The target is mouse mitochondrial thioredoxin, a small protein that reduces disulfide bonds. The site spans its Trp-Cys-Gly-Pro-Cys motif and neighboring loops, helices and strand.

Target sequence: TTFNVQDGPDFQDRVVNSETPVVVDFHAQWCGPCKILGPRLEKMVAKQHGKVVMAKVDIDDHTDLAIEYEVSAVPTVLAIKNGDVVDKFVGIKDEDQLEAFLKKLIG

Starting minibinder, 79 residues: QSFPERMVDFIKILRKEGIMSDESFNTYLLSLKNPDPDDTDDEFAKKLKKLARIFLYIQSKKLKGDPRFAEYYKMLDEL

In silico complex, binder last:
Amino acid sequence: TTFNVQDGPDFQDRVVNSETPVVVDFHAQWCGPCKILGPRLEKMVAKQHGKVVMAKVDIDDHTDLAIEYEVSAVPTVLAIKNGDVVDKFVGIKDEDQLEAFLKKLIG
Amino acid sequence: QSFPERMVDFIKILRKEGIMSDESFNTYLLSLKNPDPDDTDDEFAKKLKKLARIFLYIQSKKLKGDPRFAEYYKMLDEL
């Protein structure tokens, strides 16, 4: 499942308090590389059959979240499990790299 | 000198002075080389400056009292 974060309470409920591990894709509309990574990550998440959820955060709409999670480059992906950031990468990753990232997150 | 070239010069300084990691530097370069075709040059510059300002804010909190940040903000505003 993939969704766009609407506001702070939405992020709290659907990412921080999620019982399922969440990958958070920090992106921006002006970010060309984000347009490549986003769909690729969505595809890889869909293959996990609900074992991971993808949240998309537009940093222009959610500057406060970018600051809180120390996101200063796009694209940045955080892995959050039980409300804690457990992994992070910046920039584009290929499918093999994303598979490894998700496998580590899911366990 | 164009805006992208001025931004590259600025982030090179940040990397040389230990403020910006190689990873962040490469991501900024990638963004500068791949602008959204829907943006005007001015819109693109505003967005990149906004991201860089967030970066400087975050770094300034980690390096409390570092006097270099006043100059970094000035340099960024003048791009």

All structures and binding effects here are computed predictions, not measurements. Each candidate is made from, and compared with, the best design so far, called the parent.

## Arg23 and Ile51

The starting binder has no reliable pose, so its contacts are unknown. Does changing Glu23 to Arg in helix 2 and Leu51 to Ile in helix 3 compromise modeled binding?

Yes, predicted binding weakens, and the parent stays. The pose remains too uncertain to explain why.

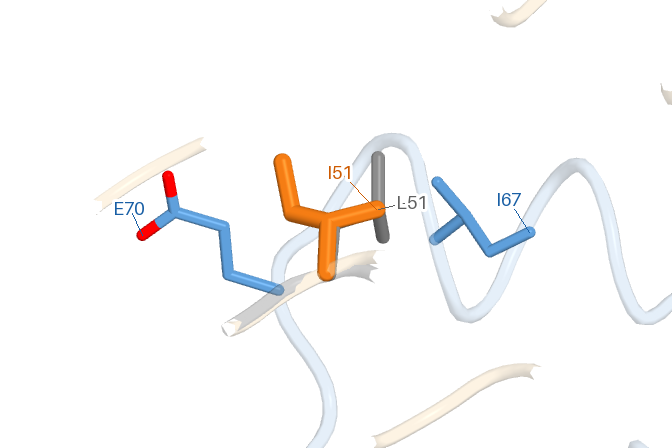
Leu51 (gray) to Ile (orange) near target Ile67 and Glu70 (blue), with the parent overlaid on the new pose. Dashes in these pictures mark polar contacts in a single prediction; the text goes by what most predictions agree on, which may be fewer bonds.

## Trp23 and Val51

Would Glu23 to Trp with Leu51 to Val be expected to raise or lower binding?

Lower it, most likely, so neither is kept. Again, no dependable contacts offer a reason.

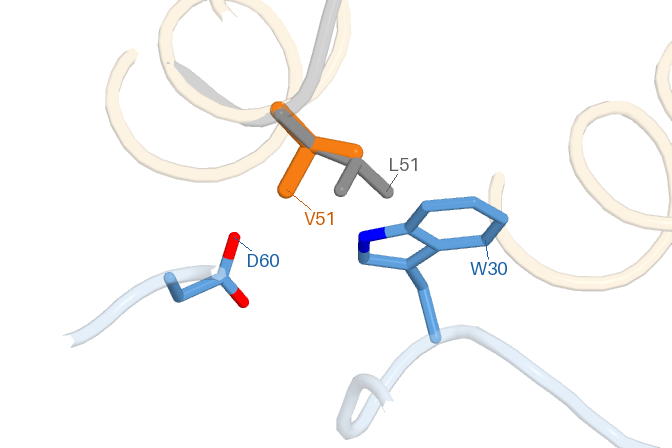
Leu51 to Val near target Trp30 and Asp60, with the parent overlaid on the new pose.

## Ser36

Does Asp36 to Ser, in a binder loop, enhance computed binding?

No, removing this charge reduces predicted binding and is not kept. Without a settled pose, the cause is unclear.

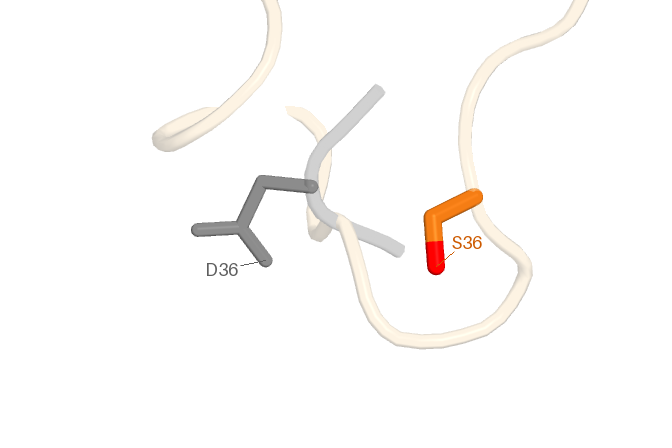
Asp36 to Ser, with the parent overlaid on the new pose.

## Val31

Does Ser31 to Val, at a helix 2 position with unknown contacts, compromise modeled binding?

No, it brings a large predicted improvement and becomes the parent. The binder now has a credible pose, with Val31 against target Trp30 and Pro33. Their rings probably suit a nonpolar side chain better than serine's hydroxyl.

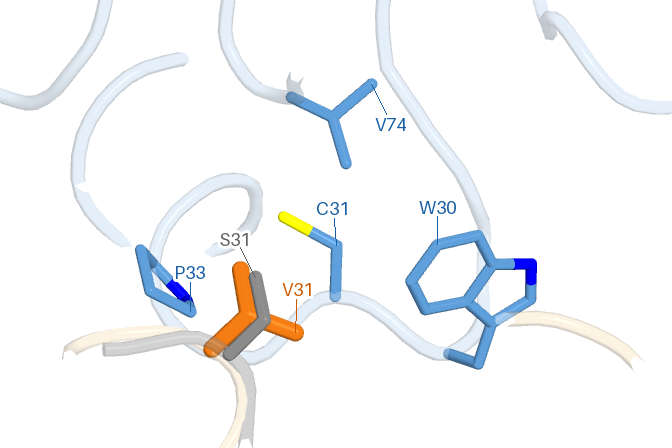
Ser31 to Val beside target Trp30, Cys31, Pro33 and Val74.

## Asn50

Lys50, in helix 3, only grazes target Asp60 and Thr63. Would Lys50 to Asn be expected to raise or lower binding?

Most likely neither, so lysine stays. Asparagine makes no lasting contact, but there seems little to lose.

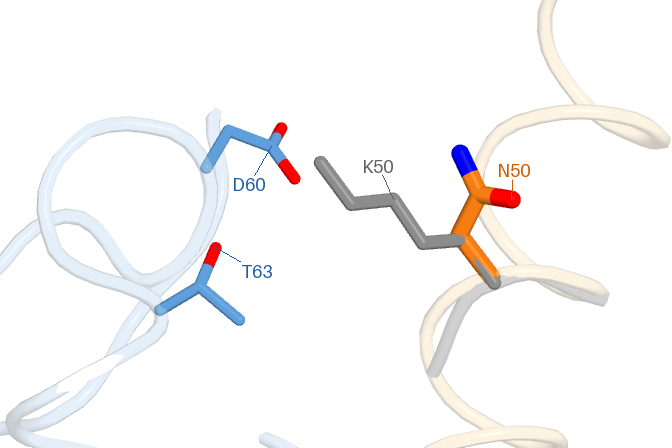
Lys50 to Asn near target Asp60 and Thr63.

## Asn27 and Tyr58

Thr27 in helix 2 rests on target Val90 and Gly91, and Ile58 in helix 3 on target Glu70. Does Thr27 to Asn with Ile58 to Tyr enhance modeled binding?

No, predicted binding falls sharply, and both are dropped. Asn27 and Tyr58 hydrogen-bond to the target backbone at Val74 and Ile67, respectively. However, binder Glu23 loses its hydrogen bond to target Val90, and binder Tyr28 and Ile54 lose packing. The new bonds may cost the wider fit, though neither change can be blamed alone.

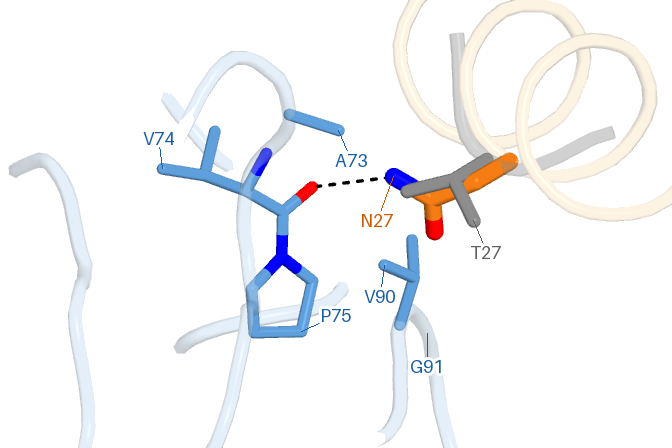
Thr27 to Asn near target Val74, Val90 and Gly91.

## Ile24

Ser24, in helix 2, just brushes target Ala73 and Val90. Is Ser24 to Ile predicted to compromise binding?

No, modeled binding improves, and the change carries forward. Isoleucine packs against both residues, probably covering these nonpolar groups better than serine can. Binder Ile54 also gains contact with target Ile67, while binder Thr27 leaves target Gly91.

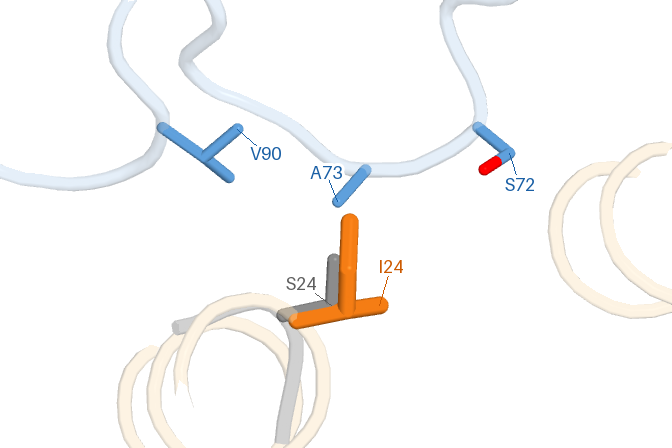
Ser24 to Ile beside target Ser72, Ala73 and Val90.

## Ser36 and Phe39

In the binder loop, Asp36 packs against target Trp30, shares a backbone hydrogen bond with it, and forms a salt bridge with target Lys35. Binder Asp39 scarcely reaches that tryptophan. Would Asp36 to Ser with Asp39 to Phe be expected to raise or lower binding?

Raise it, most likely, and both join the parent. Ser36 gives up the salt bridge but keeps the other contacts, while Phe39 lies against target Gln29 and Trp30. Among other shifts, binder Lys47 gains a salt bridge with target Asp60. Aromatic packing may contribute, but neither change is tested alone in this parent.

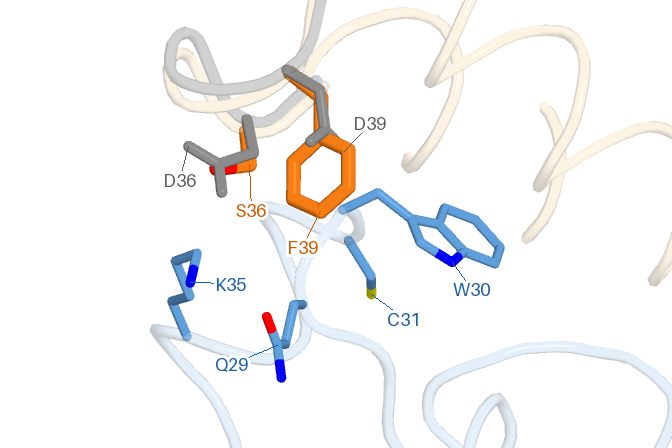
Asp36 to Ser and Asp39 to Phe near target Gln29, Trp30 and Lys35.

## Phe23

Binder Glu23 touches target Val90 and hydrogen-bonds to its backbone. Does Glu23 to Phe enhance computed binding?

No, predicted binding is about the same, and glutamate stays. Phenylalanine cannot make that bond and hardly meets the valine. Packing gained by binder Ile24 on target Ala73 and Val90 may compensate.

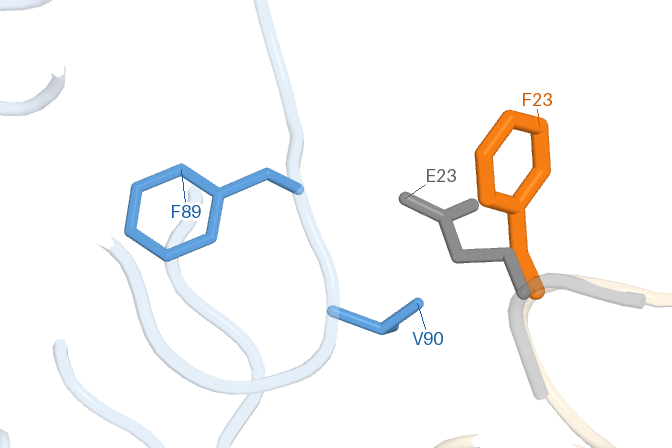
Glu23 to Phe near target Phe89 and Val90.

## Phe27

In this parent, Thr27 sits against target Val90 and Gly91. Does Thr27 to Phe compromise modeled binding?

Yes, the predicted loss is large, so threonine stays. Phenylalanine touches the same residues, while binder Glu23 loses its hydrogen bond. That loss is tolerated with Phe23, so a likelier cause is a ring too bulky for this close approach.

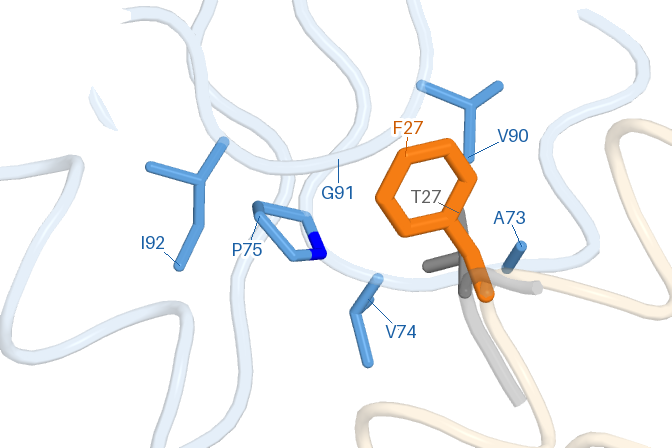
Thr27 to Phe near target Pro75, Val90, Gly91 and Ile92.

## Leu31 and Met48

Binder Val31 meets target Trp30 and Pro33, and Leu48 in helix 3 meets the same tryptophan. Would Val31 to Leu with Leu48 to Met raise or lower predicted binding?

Neither is expected, and the parent stands. Both keep their partners, and Leu31 also reaches target Cys31 and Val74. Losses elsewhere, including binder Leu51's contact with target Ile59, may offset the gains.

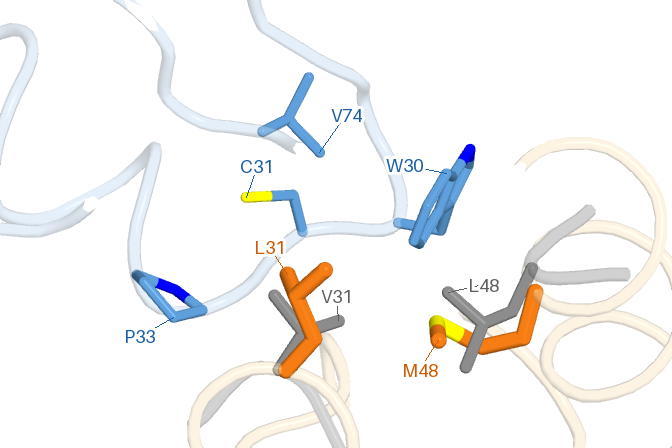
Val31 to Leu and Leu48 to Met near target Trp30, Cys31, Pro33 and Val74.

## Ile31 and Met48

Starting from those same parent contacts, is Val31 to Ile with Leu48 to Met expected to enhance binding?

No, computed binding is essentially unaltered, and neither is kept. Both touch target Trp30, and Ile31 trades target Pro33 for Val74. This patch seems to accept several aliphatic shapes.

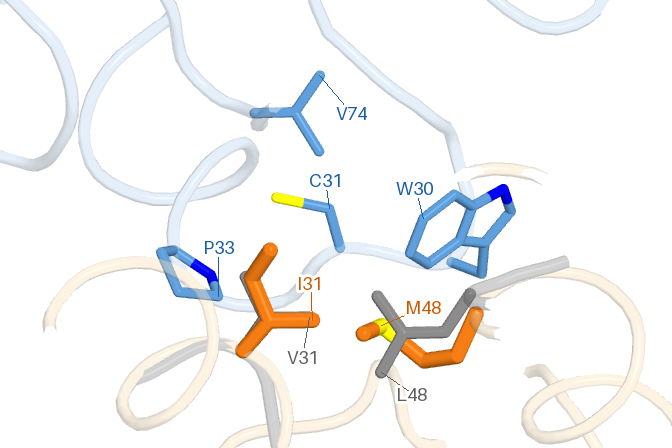
Val31 to Ile and Leu48 to Met near target Trp30, Pro33 and Val74.

## Asn27 and Phe51

Binder Thr27 contacts target Val90 and Gly91, while binder Leu51 nestles among target Trp30, Ile59, Ser72 and Ala73. Does Thr27 to Asn with Leu51 to Phe compromise modeled binding?

No, it is predicted to roughly match the parent, which stays. Asn27 hydrogen-bonds to the backbone of target Val74, and Phe51 adds that valine to leucine's partners. Losing the binder's Glu23 hydrogen bond and Lys47 salt bridge may cancel these gains. Asn27 thus appears tolerable in some settings.

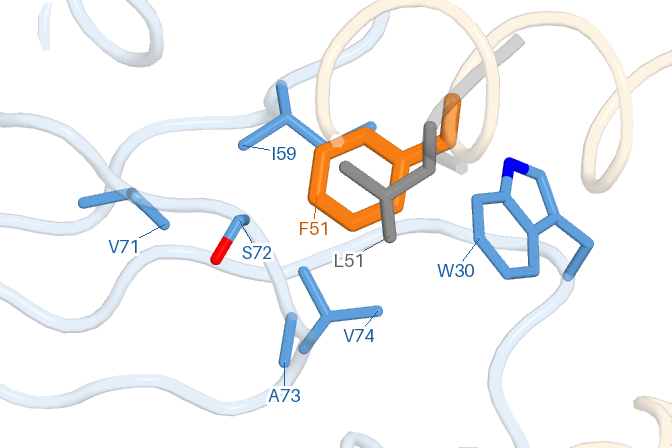
Leu51 to Phe among target Trp30, Ile59, Ser72, Ala73 and Val74.

## Asn50 revisited

Binder Lys50 now only skims target Thr63. Would Lys50 to Asn be expected to raise or lower binding here?

It leaves predicted binding essentially unchanged, and is not adopted. Asparagine again finds no steady partner, suggesting a peripheral position.

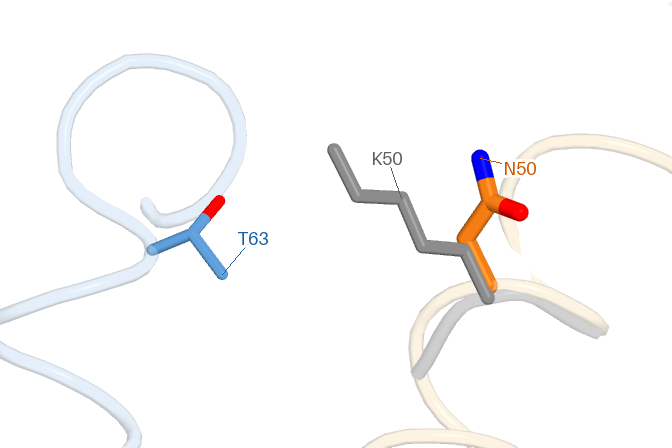
Lys50 to Asn near target Thr63.

## His47 and Phe73

Lys47 in helix 3 lies against target Trp30 and pairs with target Asp60, while Tyr73 in helix 4 has no stable target contact. Does Lys47 to His with Tyr73 to Phe enhance predicted binding?

No, modeled binding hardly moves, and the parent stays. His47 retains only the tryptophan contact, and Phe73 gains none. The salt bridge appears dispensable.

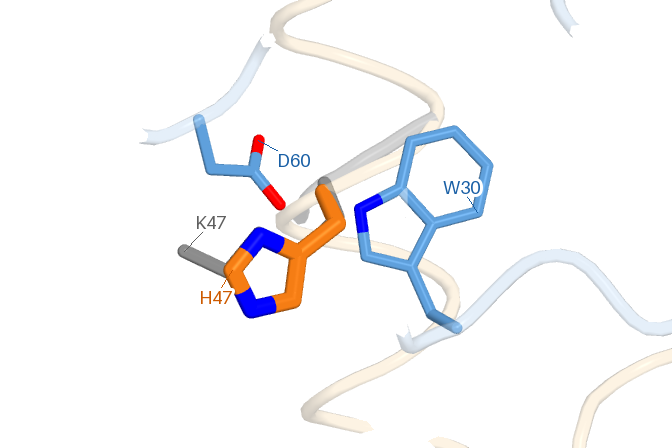
Lys47 to His beside target Trp30 and Asp60.

## Ile76

Leu76, in helix 4, makes no lasting contact with the target. Does Leu76 to Ile compromise computed binding?

No, predicted binding is comparable, and leucine stays. Isoleucine also remains off the interface, which probably explains the result.

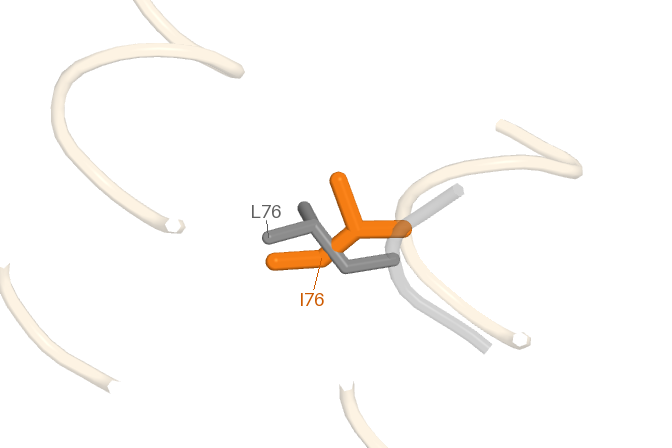
Leu76 to Ile, with no target residue close enough to show.

## Met44

Phe44, in helix 3, leans on target Trp30. Would Phe44 to Met raise or lower predicted binding?

Neither is expected, so phenylalanine stays. Methionine keeps the contact, suggesting that nonpolar bulk suffices without a ring.

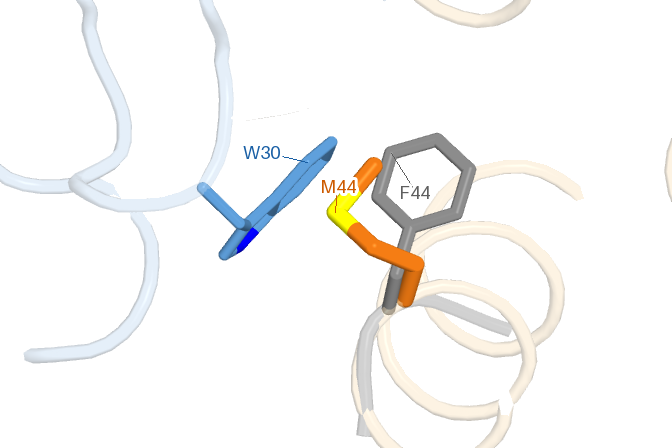
Phe44 to Met beside target Trp30.

## His47

Binder Lys47 touches target Trp30 and forms the salt bridge with target Asp60. Does Lys47 to His alone enhance modeled binding?

No, predicted binding is much the same, and lysine stays. Histidine keeps the tryptophan contact and loses the bridge, which may add little because water competes for both charges.

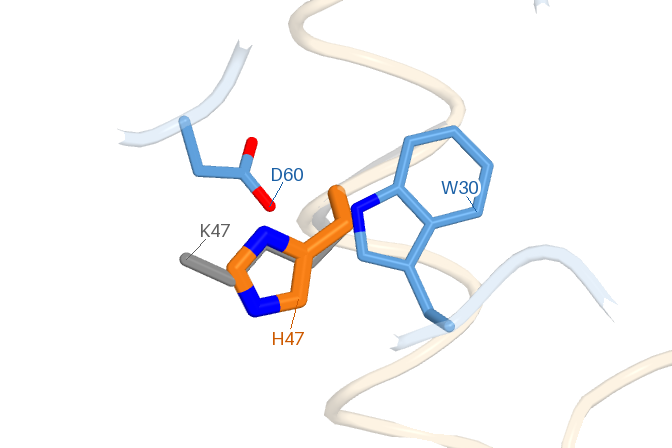
Lys47 to His near target Trp30 and Asp60.

## The resulting binder

The best design carries Ser24 to Ile, Ser31 to Val, Asp36 to Ser and Asp39 to Phe. It has a confidently modeled interface and is predicted to bind far better than the start.

Its sequence: QSFPERMVDFIKILRKEGIMSDEIFNTYLLVLKNPSPDFTDDEFAKKLKKLARIFLYIQSKKLKGDPRFAEYYKMLDEL

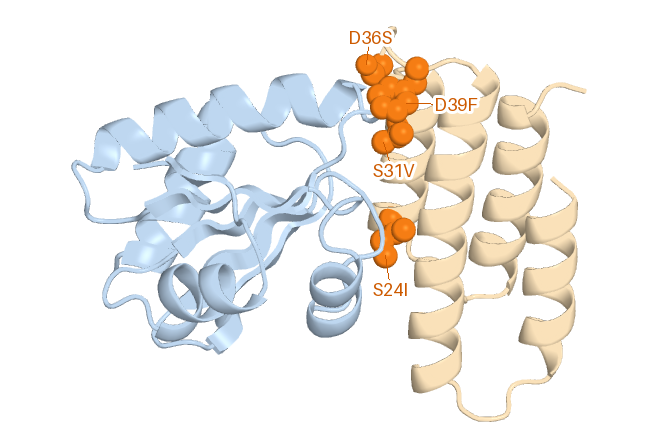
The whole complex, with the target pale blue, the binder pale orange and side chains that differ from the start as orange spheres.

What does this target want from a binder?

The predictions favor nonpolar cover around target Trp30 and Pro33, above all an aliphatic side chain at binder position 31. Binder Phe39, Phe44, Leu48 and Leu51 also surround the tryptophan, and the last three tolerate some hydrophobic substitutes. Binder Asn34 and Ser36 add backbone hydrogen bonds to target Gly32 and Trp30.

Near target Val90, the models prefer a compact residue such as threonine at binder position 27 and isoleucine over serine at 24, although Ile24's contacts come and go. Binder Tyr28 hydrogen-bonds to the backbone of target Ser72, and binder Ile58 and Lys62 meet target Glu70, but none is varied alone.

The predictions argue against binder Ser31, Phe27, and Asn27 paired with Tyr58. They show little preference among the residues tried at binder positions 47, 50, 73 and 76, and an extra hydrogen bond brings no predicted gain here when contacts are lost elsewhere.